The target is a RelE/ParE family toxin from a type II toxin-antitoxin system of Nocardiopsis rhodophaea.

Target sequence: MSDDNPIVYHVAYDSLARKELSRLDKSSARRVHAAVLALAKDPRPRGCRQLKGYPGMWRSRVGGYRVVYRIDDGRLTVLALRVAHRREVFRKY

The binding site spans a helical surface and neighbouring strands and loops, mixing hydrophobic side chains with charged ones. The binder is a 120-residue nanobody, numbered sequentially rather than by an antibody scheme.

Starting design: QVQLVESGGGLVQAGGSLRLSCAASGSNVFLYDVGWYRQAPGKQREVVATSTLDGRTNYADSVKGRFTISRDNDKNTVDLQMNNLKPEDTADYYCRARESSPEVRAKNYWGQGTQVTVSS

Here is the predicted structure of the unmutated complex.
């Protein structure tokens, strides 16, 4: 019966993503956080996209924000790397 | 940087209940792994209860089934509901918030503590 439990990933924030979230108003930060937590049970939700040229890295939209994250299927971890308003340009992602 | 202030400690009879609260300011508590720790006089500080930001909880064996850690994102607090208190639960109780980064340099933030005394 243990095999009937869904695979659940551990979620963490990179220090930059945490700082970016702390700058948002509480309501927006909460919405983004809830979406990141949902990745624990579904790390590749509908509408996510893999970053071209960056294997293991993905992005997803949460309202007006973009979240960049890394999936490690071997360790069952999701690491949120960046959170920015979707109109902002990340230098690397 | 998050600042933490504990409240809710006091004197209670064995078998009673208390609810401790840790109020956070300067940041949102839901961005951190959090926990409650305690230290009785002459003893080392020990973990009581922890909650990761993704909702995984762990409890010391001595408090399982009696204590419950919870978060309130609206109030920006972390609470510890303590039921069926025993004299051995007497201690200073401390709230901790920890950056959930996999980095070795993850920072810890501590409150100043609140005293719980359980009389027989």

At the start, binder F30 in CDR1 lies against target A29, R30 and H33, while binder L31, Y32, E99 and S100 gather around target R18. In CDR2, L53 and D54 meet the target strand carrying V11.

Each trial mutates the reference, meaning the best design so far. All structures are computed, and each outcome is judged by a prediction model's score for the interface, with nothing measured in a lab.

## Trial 1: D54Q

D54Q in CDR2 gives higher predicted affinity. Aspartate hydrogen bonds to the backbone of target V11. Glutamine keeps that bond, reaches the backbone of Y9 and rests against H10 and V11. Its longer, neutral side chain can both donate and accept hydrogen bonds, which probably suits exposed backbone. This becomes the reference.

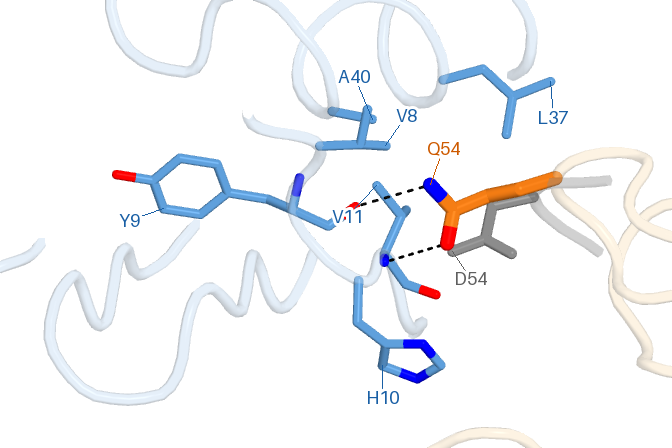
D54Q near target Y9, H10 and V11, with the old side chain gray, the new one orange and target residues blue. In every panel, a dashed line is a polar contact in that particular model; only those that persist from model to model count as bonds in the text.

## Trial 2: F30Q

With F30Q in CDR1, the design is predicted to bind far worse. Phenylalanine covers target A29, R30 and H33, and the mutant cannot be placed reliably. A polar amide is probably a poor substitute for a ring on this helical patch.

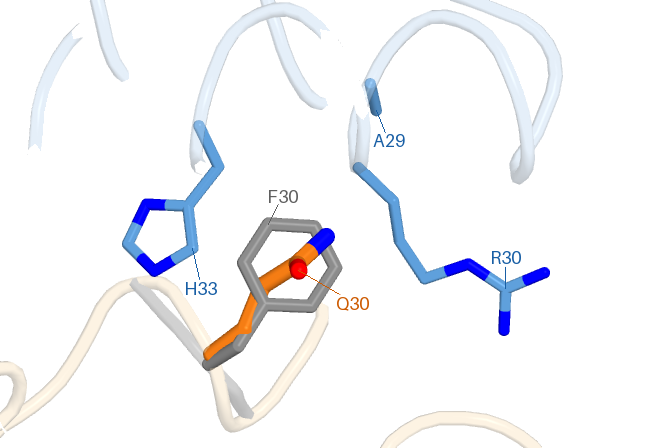
F30Q laid onto the reference pose, near target A29, R30 and H33.

## Trial 3: S100A

The CDR3 mutation S100A is inferior by the score. In the reference, serine only grazes target H10 through Y13 and R18; alanine grazes A12, Y13 and R18. The hydroxyl may matter, but such faint contacts do not explain the loss.

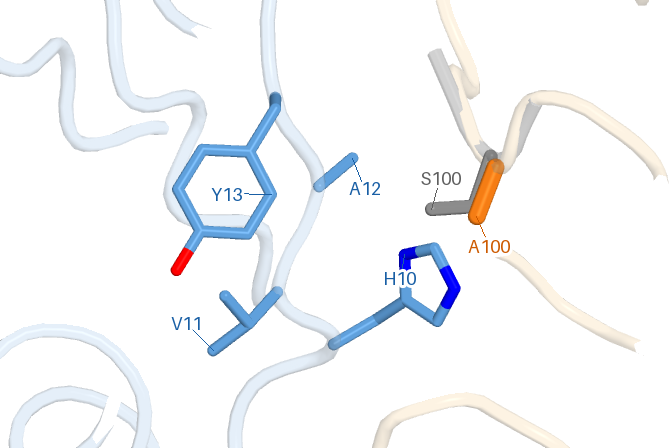
S100A beside target H10, V11, A12 and Y13.

## Trial 4: L53W/S101E

The modelled interaction gets much weaker with L53W/S101E, and no dependable pose emerges. Binder L53 sits against target V11 and Y13, while S101 skims target A12, Y13 and L79. Tryptophan may be too bulky, or glutamate may be repelled by target D14; the effects cannot be separated.

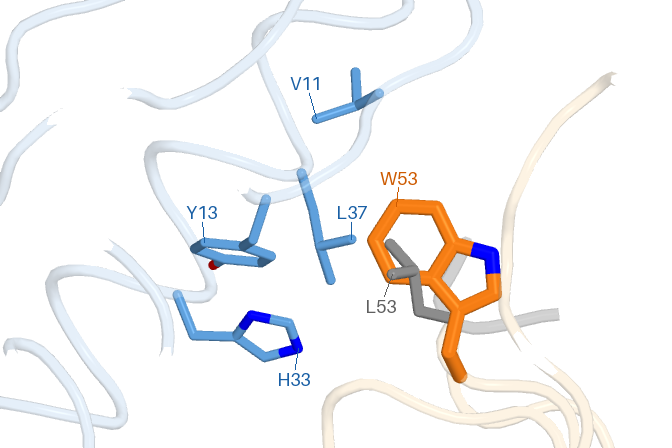
L53W among target V11, Y13, H33 and L37.

## Trial 5: Y32D

Predicted affinity is far lower for Y32D in CDR1. Tyrosine lies against target R18. Aspartate could in principle pair with that arginine, yet the binder's placement becomes uncertain, suggesting that opposite charge cannot replace the ring.

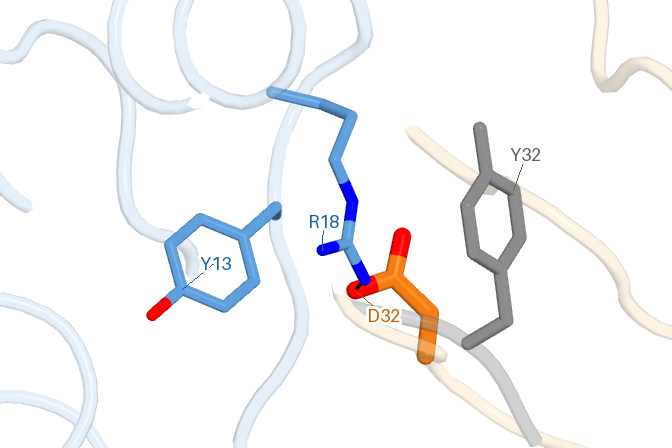
Y32D beside target Y13 and R18.

## Trial 6: Y32Q

Y32Q is far inferior by the score, again without a trustworthy pose. A neutral polar residue thus fares poorly too, which points to lost aromatic packing against target R18 as the shared problem.

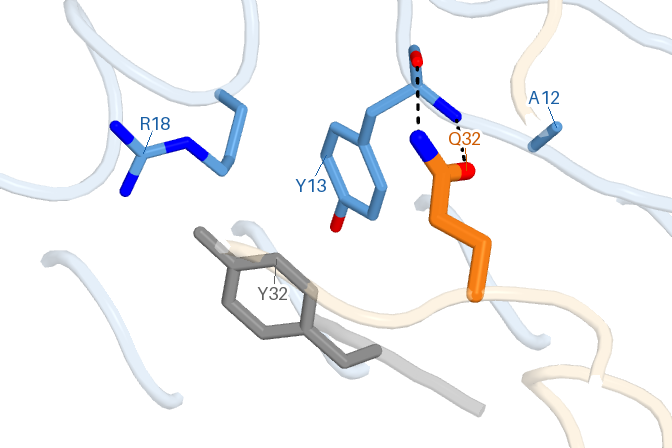
Y32Q near target A12, Y13 and R18.

## Trial 7: Q54D/E99L

Q54D/E99L is predicted to bind much worse, and its placement is unresolved. The pair removes both the glutamine that bonds to the target's Y9 and V11 backbone and the CDR3 glutamate that forms a salt bridge with target R18. Either loss could contribute.

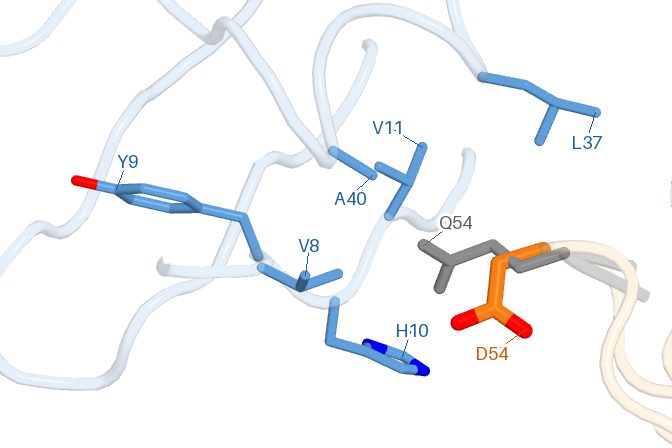
Q54D beside target Y9, H10 and V11.

## Trial 8: L31W

L31W in CDR1 makes the modelled interaction far weaker. Leucine fits among target Y13, R18 and L21, whereas tryptophan yields no reliable complex. The space probably cannot accommodate so large a ring system.

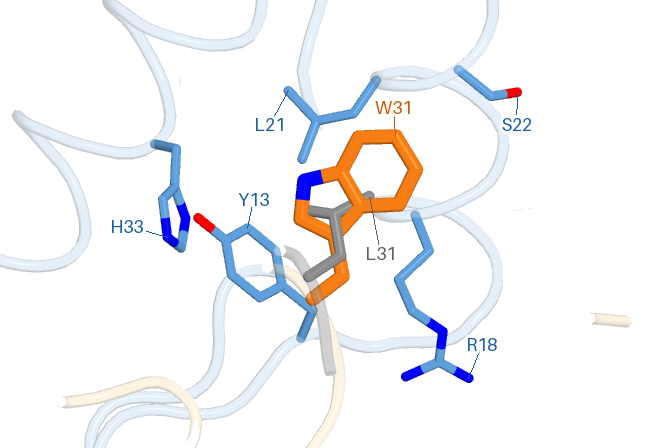
L31W among target Y13, R18, L21 and S22.

## Trial 9: L53E/E99L

For L53E/E99L, predicted affinity is much lower, and the pose is uncertain. A charge replaces the leucine touching target V11 and Y13, while a hydrophobic residue replaces the partner of target R18. Both look chemically mismatched, but neither is tested alone.

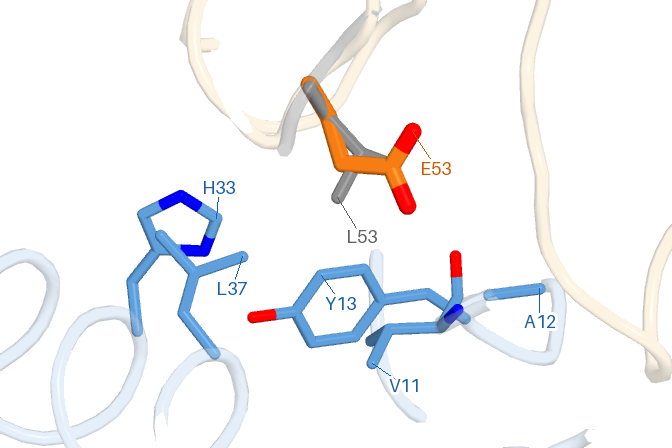
L53E overlaid on the reference pose, near target V11, Y13 and L37.

## Trial 10: S101N

S101N in CDR3 is superior by the score. Serine hardly reaches the target, but asparagine hydrogen bonds to target D14 and leans on L79. The extra reach plausibly turns a marginal position into a useful one, and the mutation is carried forward.

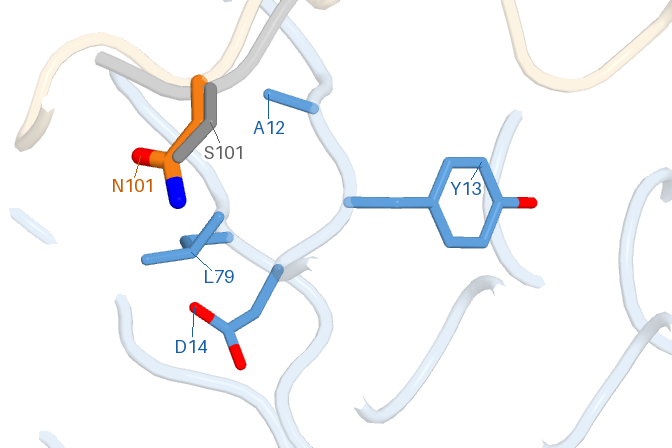
S101N near target A12, Y13, D14 and L79.

## Trial 11: N101Q

Lengthening that amide with N101Q lowers predicted affinity. Glutamine still touches target D14 but bonds to the Y13 backbone instead. Both it and binder E103 lose their packing against target L79, which a new bond from binder S100 to target H10 apparently does not offset.

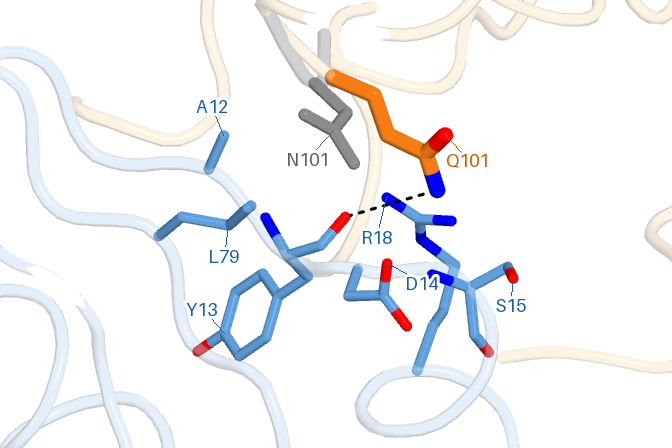
N101Q near target Y13, D14 and L79.

## Trial 12: S27R/L31V

The modelled interaction gets much stronger with S27R/L31V in CDR1. Position 27 trades a hydrogen bond to target S22 for packing along R18 and K19, despite their like charges. Valine keeps contact with target Y13 and R18 but gives up leucine's contact with L21 and the backbone hydrogen bond to R18. Binder P102 also gains contact with target T77.

The loop may seat better overall, though neither mutation can take the credit alone. Both enter the reference.

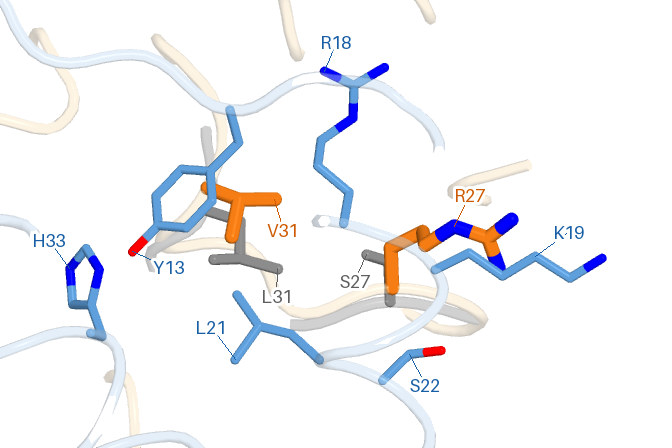
S27R/L31V near target Y13, R18, K19, L21 and S22.

## Trial 13: F30Q

On the new reference, F30Q is far inferior by the score. The ring here rests on target A29 and H33, and replacing it again leaves no credible pose. The need for this packing seems to survive the neighbouring changes.

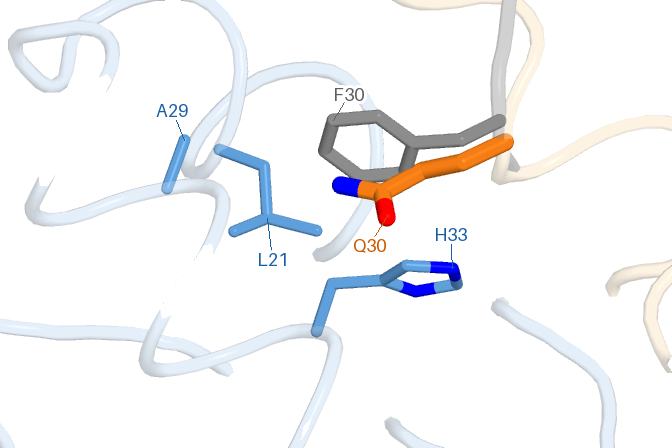
F30Q superimposed on the reference pose, near target L21, A29 and H33.

## Trial 14: Q54D

The reversion Q54D, now alone, is predicted to bind worse. The bonds to the target's Y9 and V11 backbone vanish, and aspartate merely brushes target L37. The larger drop in trial 7 hints that E99L did harm of its own, although the reference differed.

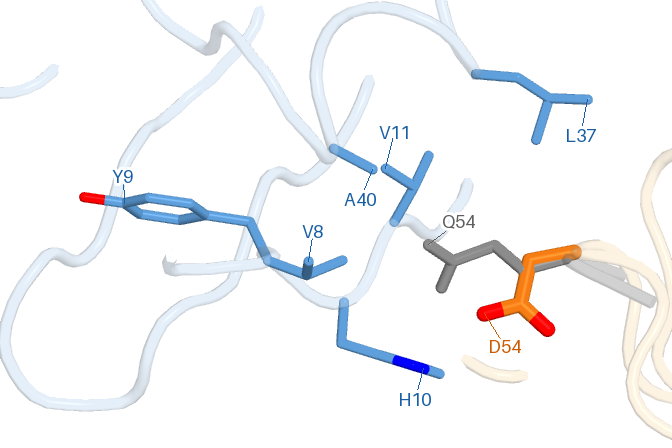
Q54D near target Y9, V11 and L37.

## Trial 15: V31L/N101S

Predicted affinity is far lower with V31L/N101S. Leucine regains target L21, and binder N28 gains a backbone hydrogen bond to target S22. However, binder R27 comes away from target R18, and serine holds neither D14 nor L79 on the target. Local gains can evidently accompany a poorer fit overall, with each mutation's share unknown.

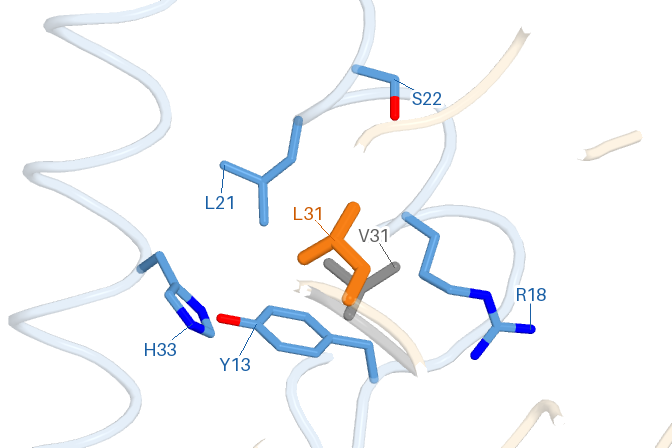
V31L among target Y13, R18, L21 and S22.

## Trial 16: N28S/L53I

N28S/L53I is predicted to bind much worse, with no settled placement. Binder N28 only skirts target L21 and S22, whereas L53 nestles against target V11 and Y13. Isoleucine's different branching may fit poorly, but serine could also alter the shape of CDR1.

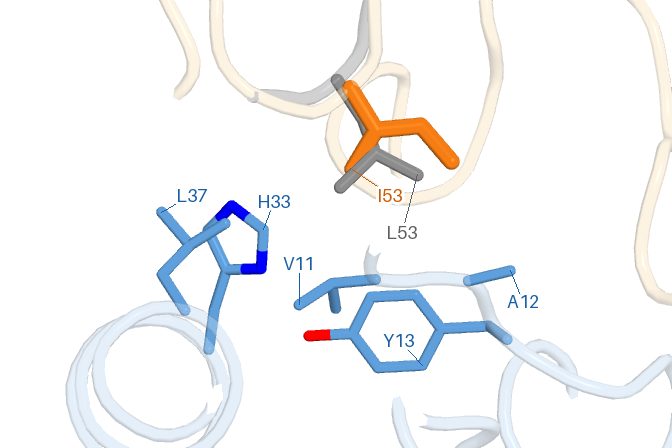
L53I laid onto the reference pose, near target V11, Y13 and L37.

## Trial 17: N101P

With N101P, the modelled interaction gets weaker. Proline loses target D14 and L79 and just reaches A12. Binder P102 also loses its packing against target T77, as does binder E103 against target R70 and L79, suggesting that proline's constrained backbone shifts CDR3.

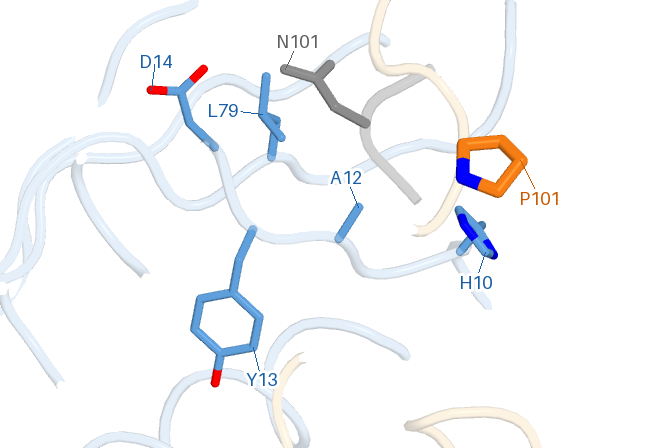
N101P near target A12, D14 and L79.

## Trial 18: V31I

V31I is inferior by the score. Isoleucine touches target Y13 and R18 just as valine does, and binder F30 even gains contact with target L21. The contacts do not explain the result, though crowding by the extra carbon is possible.

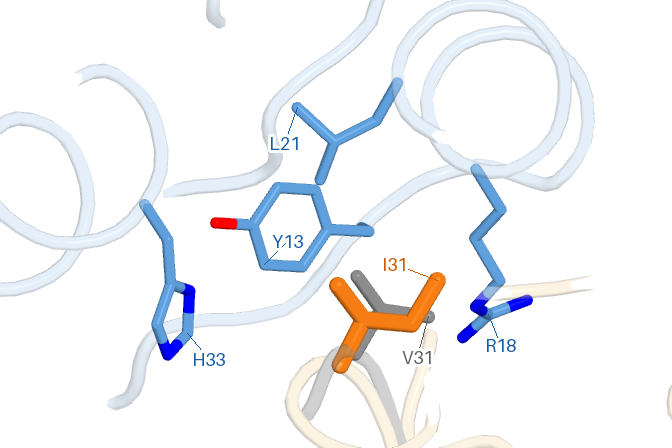
V31I among target Y13, R18, L21 and H33.

## Trial 19: N101Q

Applied to the current reference, N101Q leaves predicted affinity about the same, and asparagine stays. Glutamine keeps target L79 but loses the D14 hydrogen bond, while binder E103 loses its contacts with target R70 and L79, salt bridge included. It is unclear why these losses cost so little. The contrast with trial 11 suggests that a mutation's effect depends on the rest of the binder.

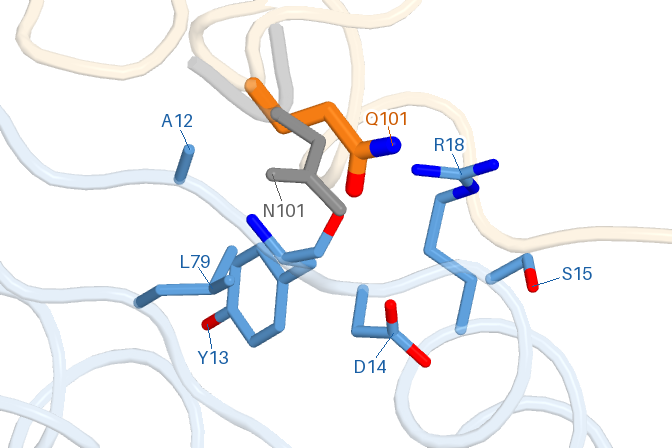
N101Q beside target Y13, D14 and L79.

## What the target wants

The best design carries S27R/L31V/D54Q/S101N. It has a confidently modelled interface and is predicted to bind far better than the start.

Final design: QVQLVESGGGLVQAGGSLRLSCAASGRNVFVYDVGWYRQAPGKQREVVATSTLQGRTNYADSVKGRFTISRDNDKNTVDLQMNNLKPEDTADYYCRARESNPEVRAKNYWGQGTQVTVSS

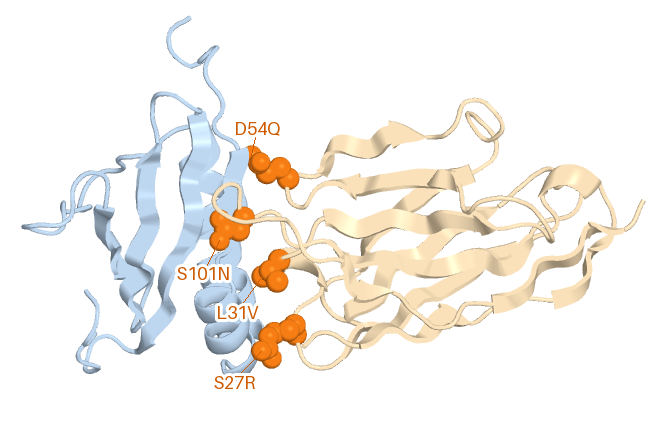
The final complex, with the target pale blue, the binder pale orange and the S27R/L31V/D54Q/S101N side chains as orange spheres.

On the helical surface, the predictions favor aromatic binder residues: F30 against target A29 and H33, and Y32 against target R18. They also favor a compact valine at 31 together with arginine at 27. Along the strand, they favor glutamine at 54 to bond with the target backbone, beside a leucine at 53 covering target V11 and Y13.

In CDR3, the preference is for an amide at 101 near target D14 and L79, most consistently asparagine. Binder E99, E103 and framework D74 form salt bridges with target R18, R70 and R30 respectively, though no trial isolates their value.

The predictions argue against polar replacements for the rings at 30 and 32, larger residues at 31, aspartate at 54, alanine at 100 and proline at 101. Changes at 53 and 99 also look risky, although they are tested only in double mutants.